# Reading a minibinder's interface with shikimate kinase

The minibinder covers a patch of shikimate kinase from Planctomycetota where helices and loops meet, a surface that mixes hydrophobic side chains with many arginines. All structures and binding effects described here come from computation, and none from experiment.

Target sequence: MTTDRIYLTGYRGTGKTTVGKLISAELATECVDLDHVIEQAAGKTIREIFAAGGEDLFRDWESRCLAQVAADRSQGRVISLGGGAILREQNRDVIRQTGVCIWLTASPDVIARRLADDQTTGQRRPALTELSPVEEIRELLARREPLYRQSADLILASDAKSPQQLARDAVHWLDQHGGQSSM

Starting binder: HFAFLFRFLRAIYRALNPEDQRRLARILAYILENGSEEDLEKLYKIAEQARDFGLDYGYTREEFLEVVLDLFEDLMEEVEERRRRDRFRRHQ

A model of the two together, with the target as the first chain:
Amino acid sequence: MTTDRIYLTGYRGTGKTTVGKLISAELATECVDLDHVIEQAAGKTIREIFAAGGEDLFRDWESRCLAQVAADRSQGRVISLGGGAILREQNRDVIRQTGVCIWLTASPDVIARRLADDQTTGQRRPALTELSPVEEIRELLARREPLYRQSADLILASDAKSPQQLARDAVHWLDQHGGQSSM
Amino acid sequence: HFAFLFRFLRAIYRALNPEDQRRLARILAYILENGSEEDLEKLYKIAEQARDFGLDYGYTREEFLEVVLDLFEDLMEEVEERRRRDRFRRHQ
Repeated sequence: MTTDRIYLTGYRGTGKTTVGKLISAELATECVDLDHVIEQAAGKTIREIFAAGGEDLFRDWESRCLAQVAADRSQGRVISLGGGAILREQNRDVIRQTGVCIWLTASPDVIARRLADDQTTGQRRPALTELSPVEEIRELLARREPLYRQSADLILASDAKSPQQLARDAVHWLDQHGGQSSM
Repeated sequence: HFAFLFRFLRAIYRALNPEDQRRLARILAYILENGSEEDLEKLYKIAEQARDFGLDYGYTREEFLEVVLDLFEDLMEEVEERRRRDRFRRHQ
């Protein structure tokens, strides 16, 4: 296994893929979206995988694909993880053994606003609880926060910084702490 | 825990067309009548995981409802298969 990977974790709406691409540009490498790799390997969308075998099937594909991208230097050093990729201890171990992990965080209010801006008109998931969308996100993040924190070597709050500033902060940190990015 | 499950099921039921409302009702009735306490826990886990998955990936209403029905039906089929095996064993 290599030790040069740069993983981005965090919930959706935090800008992981955008920031990941910017980091990749600064380091003269590419950004790999793990969810895309999963769909290509399975020949199915993530929804189709989940419909066929639920969380267990999806997490099995996620773990297999994570191991593959962790070992494969030919596609790029920066890996954007799905929001739940750190849920399995096996996945956290691969991440720890092969690189550094950057957690992009944002408040539930910011995430909810960004997701509302990106959604298409009139096609919302049913309200599944008495909780508002912001409260649902807050509850989910509270449950995941220990795992994101445990996994993170660097935590970047995206609430008040542009993707460009976040990427510069990440590259600066990498130069100081872990990467041989300046070779 | 079951308070969440009942709210989840009510929300799903209200969102379904009448044909799929009957499908859901049949699935739940079978599991409640023929399943164990562990099967009720599986129902809860499926609901919890589907909620979180929908939050992670932002599916349309129709896409989300179909996934939930498929997973609940899979559980019903597991209960059904287990009952068939138990009846077979008793007749040996």

Each trial makes replacements in the best design so far and is compared with it.

## 1. What follows from R51Y, D56E and T60N?

Binder R51 rests on target L128, near the like-charged R143. Binder D56 pairs with target R144 and hydrogen-bonds to R12 through backbone, while T60 grazes target Q123.

The variant is predicted to bind more weakly and is dropped. Y51 adds target T129 and E56 adds a salt bridge to R59, but N60 has no steady partner and binder R7 leaves target E130. No single cause stands out.

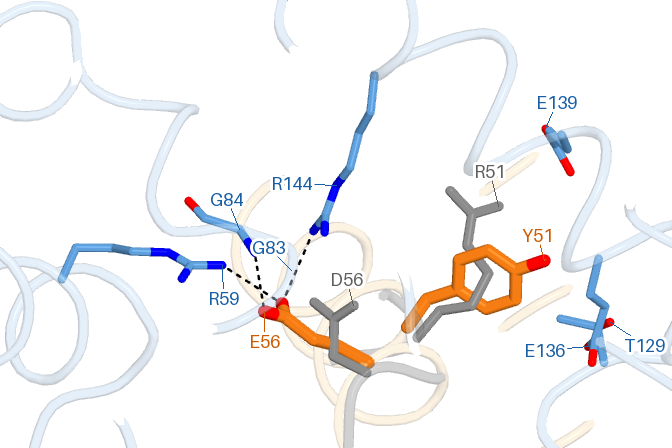
D56E and R51Y near target R59, T129 and R144, with old side chains gray, new ones orange and target residues blue. Throughout, dashed lines are the polar contacts of just the one model drawn; the description keeps to bonds found in a majority of the models.

## 2. How does the binder take F53L and L55K?

Binder F53 lies against target I46, F50 and F58. Binder L55 packs on target R125, E136 and L140, with backbone hydrogen bonds to Y11 and R12.

By the model, this variant is far less likely to bind, and it has no reliable placement. Losing the ring, putting a charge beside L140, or both may be responsible.

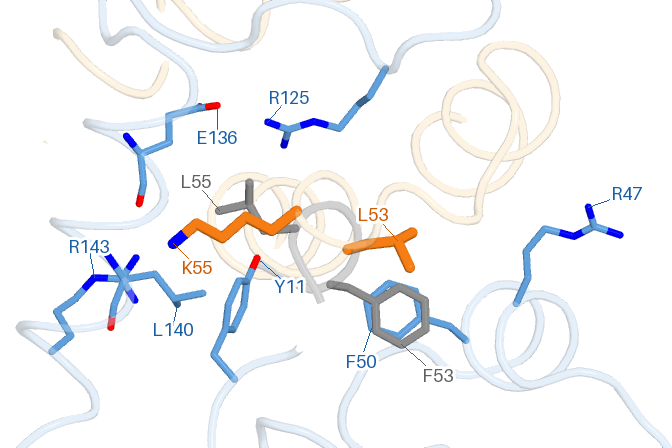
L55K and F53L laid onto the earlier design's pose, near target F50, R125 and L140.

## 3. What do A11L and Y57Q do?

Binder A11 touches target L128. Binder Y57 hydrogen-bonds to target D35 and packs against it, I46 and F58.

Predicted binding is much weaker. L11 adds target T129, but Q57 keeps only I46. Glutamine probably cannot supply tyrosine's combination of a broad ring and a far-reaching hydroxyl, though A11L may also contribute.

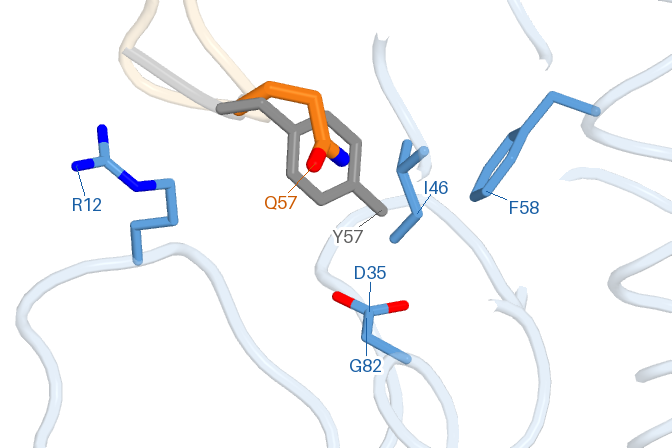
Y57Q near target D35, I46 and F58.

## 4. What happens with R51Y and Y59L?

Binder R51 sits on target L128, close to R143, and binder Y59 leans on target R47.

This design is predicted to bind much more tightly and becomes the best design so far. Y51 packs on target R125, L128, T129 and E136 and hydrogen-bonds to E136. L59 keeps R47, and binder R61 gains a backbone bond to target Q123.

Tyrosine plausibly relieves charge repulsion while covering more surface. Yet it made no E136 bond in trial 1, so its value may depend on its neighbors, and the credit belongs to the pair.

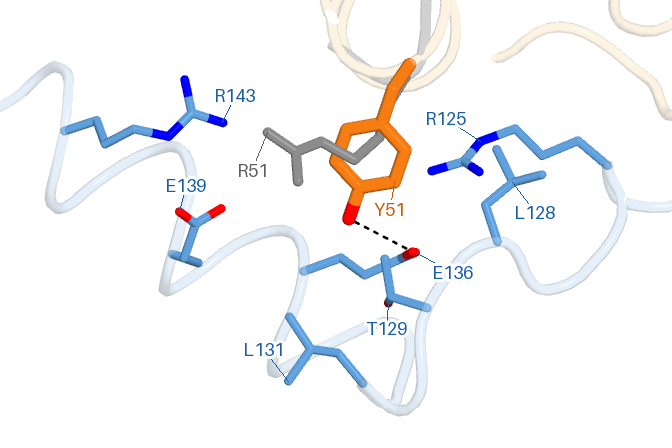
R51Y near target R125, L128, T129 and E136.

## 5. What comes of reversing charges with R61E and D70K?

Binder R61 packs on target Q123 and P126, with that backbone bond to Q123. Binder D70 only brushes target A51.

The model makes binding less likely, so Y51 and L59 go forward without these replacements. E61 keeps P126, but its backbone bond moves to R124, while K70 still only brushes A51. The altered hold on the target loop may be the cost.

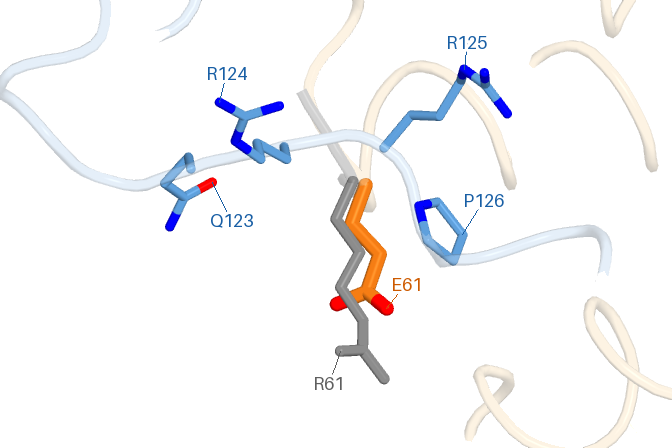
R61E beside target Q123, R124, R125 and P126.

## 6. Where do F53I, L55W and R61T lead?

Binder F53 now contacts target I46, R47 and F50. L55 lies among target R125, E136 and L140, and R61 holds target Q123 and P126.

Binding becomes far less likely by the model, which gives no dependable pose. Tryptophan may crowd leucine's site, and isoleucine may fit poorly where a flat ring lay, but the effects cannot be separated.

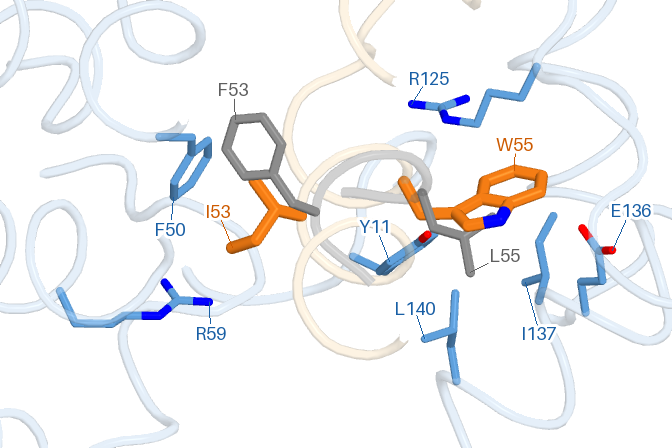
L55W and F53I near target F50, R125, E136 and L140.

## 7. How do D56E and R61E act together?

Binder D56 bridges target R59 and R144 and has a backbone bond to R12. Binder R61 sits against target Q123 and P126.

The prediction is weaker binding. The binder shifts: E56 keeps R144 but loses R59 and R12, and E61 moves to target R125 and A127. Each replacement has appeared in another weaker variant, hinting that glutamate suits neither position, although neither is tested alone.

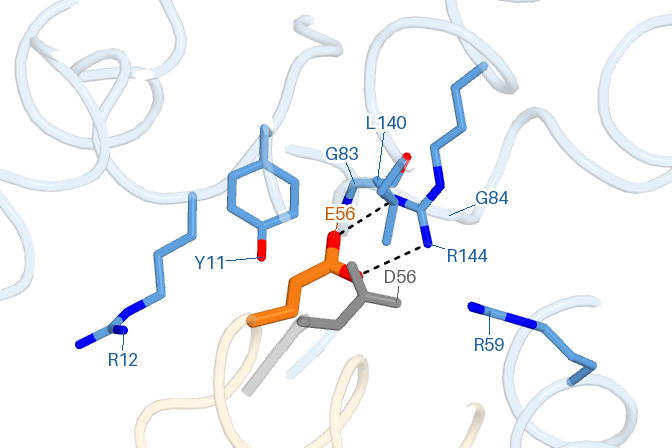
D56E near target R12, R59, G83 and R144.

## 8. What is the effect of E63Y and L65M?

Binder E63 forms a salt bridge with target R47, and L65 skims target P126.

The pair is predicted to bind much more weakly. Y63 packs on R47 and hydrogen-bonds to its backbone, while M65 has no lasting contact. Binder F53 also loses R47. The neutral ring probably cannot make up for the lost charge pairing.

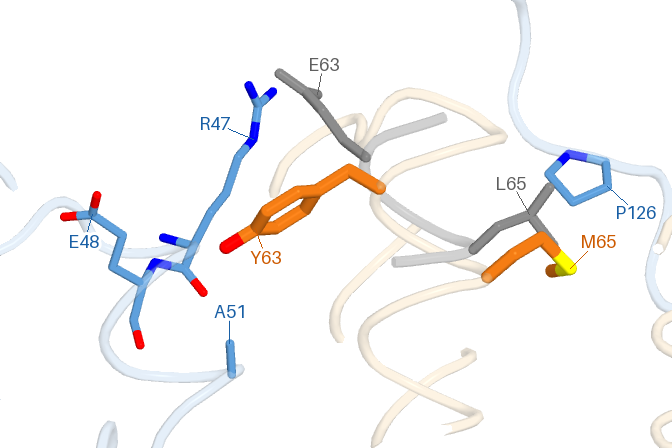
E63Y and L65M near target R47, A51 and P126.

## 9. What about S36T and Q49D?

Binder S36 has no steady target contact, while Q49 rests on target E55.

Predicted binding is about the same, and the best design so far stays. T36 remains uninvolved, and D49 still touches E55 despite their like charges. This contact seems tolerant, perhaps because water screens the repulsion.

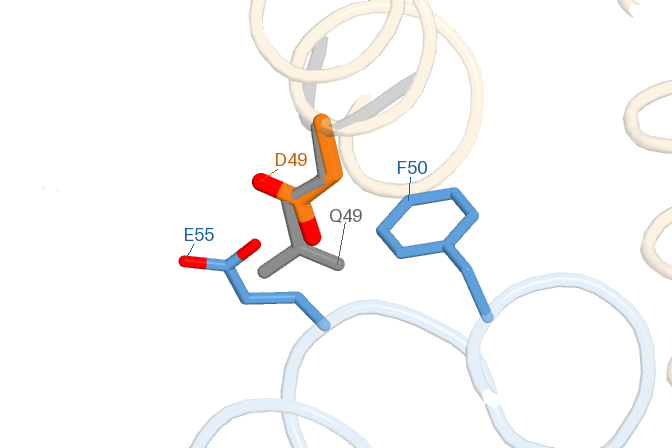
Q49D near target F50 and E55.

## 10. How do A15I, E63V and D74L fare?

Binder A15 touches target P126, E63 pairs with target R47, and D74 grazes target A51 and A52.

This more hydrophobic variant is much less likely to bind, by the model. I15 loses P126, V63 touches R47 without a salt bridge, and L74 gains nothing. As in trial 8, the missing acid is a plausible cause, though both variants also lose packing on P126.

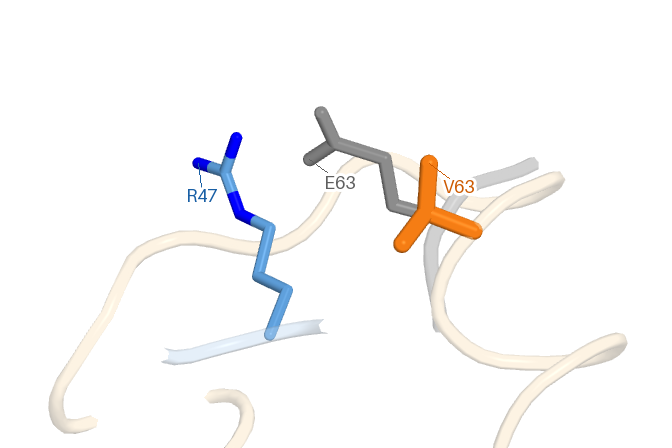
E63V beside target R47.

## 11. What results from F53I and T60S?

Binder F53 packs on target I46, R47 and F50, whereas T60 lightly touches the target loop from G122 to R125.

The model rates binding far less likely and cannot place the binder with confidence. Every variant lacking F53 behaves this way, which suggests that the aromatic ring matters, although each carries other replacements.

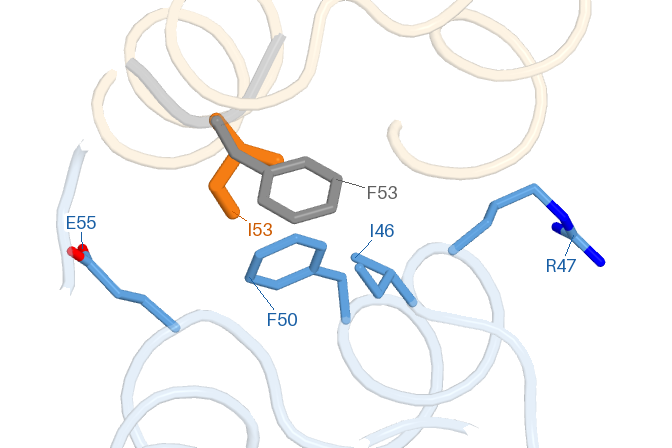
F53I near target I46, R47 and F50.

## 12. What changes with Q49R, G58D and L71Y?

Binder Q49 touches target E55, G58 brushes target R12, and L71 lies on target F50, A51 and G54.

Much weaker binding is predicted. R49 forms salt bridges with target E55 and D56, and D58 with target R12. However, Y71 leaves F50 and A51, and binder F53 and L59 lose target R47. The new charge pairs apparently do not repay the lost packing.

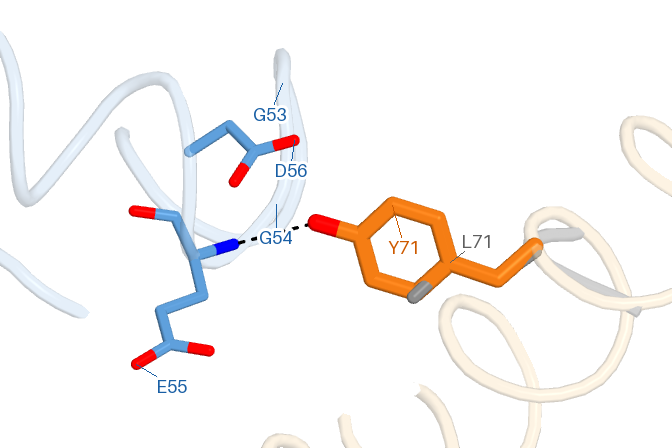
L71Y near target G54 and E55, with the old binder laid onto the new pose.

## 13. What do L55I, D56W and F64V bring?

Binder L55 packs on target R125, E136 and L140, D56 bridges target R59 and R144, and F64 spans target R125, P126 and L128.

The design is predicted to bind far more weakly. Its pose shifts, I55 loses R125, and V64 keeps only L128. W56 reaches target Y11, L140 and Y148 but cannot form salt bridges. Lost charge pairing and a looser hold on the loop probably outweigh the added bulk.

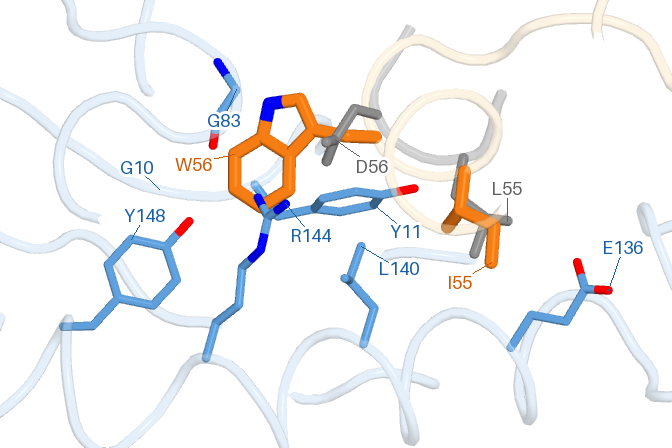
L55I and D56W near target Y11, L140, R144 and Y148.

## 14. How does the interface respond to L59F and V67F?

Binder L59 rests on target R47, and V67 sits against target R47, F50 and A51.

Binding is much less likely, by the model. Both rings touch R47, but F67 loses A51, and binder L71 leaves target G54. The larger side chains may push the binder's helix off this surface.

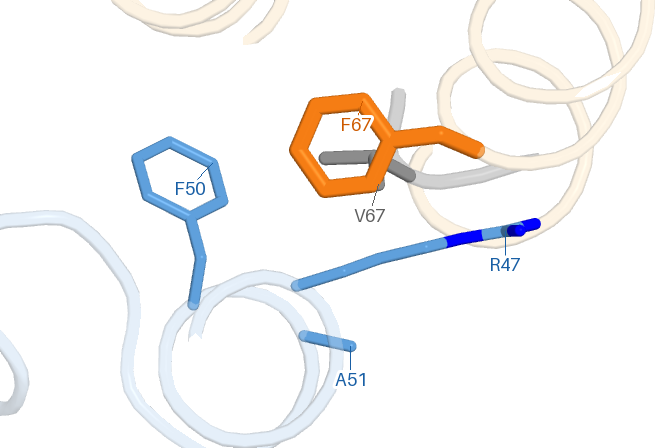
V67F near target R47, F50 and A51.

## 15. What follows from K42R, Y44K and D70K?

Binder K42 and Y44 have no steady target contacts, and D70 only grazes target A51.

The variant is predicted to bind more tightly and becomes the best design so far. K70 now packs on A51, perhaps through its longer hydrocarbon stem, while R42 and K44 still lack partners. K70 made no such gain in trial 5, and the contacts do not establish which replacement helps.

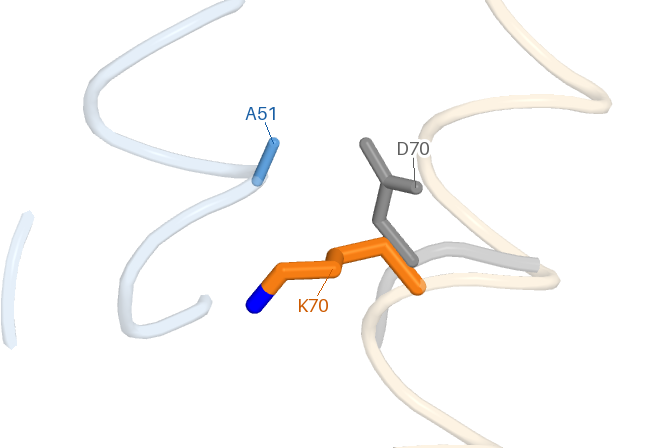
D70K beside target A51.

## What does this target want from a binder?

The best design overall carries K42R, Y44K, R51Y, Y59L and D70K, and is predicted to bind much more tightly than the start.

Final binder: HFAFLFRFLRAIYRALNPEDQRRLARILAYILENGSEEDLERLKKIAEQAYDFGLDYGLTREEFLEVVLKLFEDLMEEVEERRRRDRFRRHQ

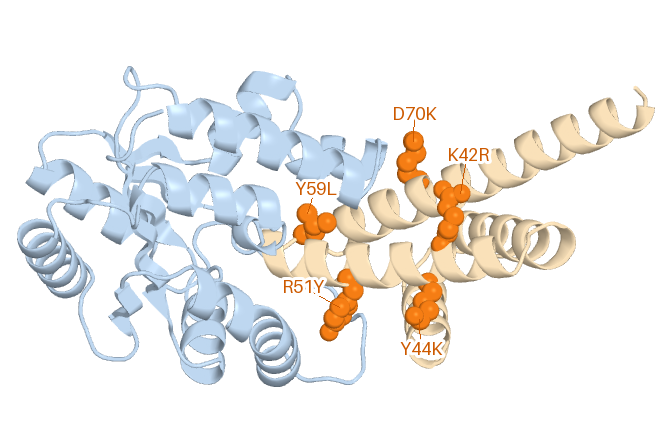
The final complex, with the target pale blue, the binder pale orange and side chains that differ from the start as orange spheres.

The predictions favor an interface carried by the binder's third and fourth helices, though no replacement is tested alone. Aromatic side chains suit binder F53 against target I46 and F50, Y57 at target D35 and F58, and F64 on target P126 and L128. Binder Y51, reaching target E136, is favored together with L59.

Aliphatic side chains of modest size suit binder L55 beside target L140, and V67 and L71 on target F50. Acids suit the target's arginines: binder D52 meets R143, D56 meets R59 and R144, and E63 meets R47. Arginine is favored over glutamate at binder position 61, beside target P126.

The predictions argue against removing the rings at 53, 57 and 64, neutralizing 56 or 63, crowding 55, 67 or 71, and trading established packing for new salt bridges.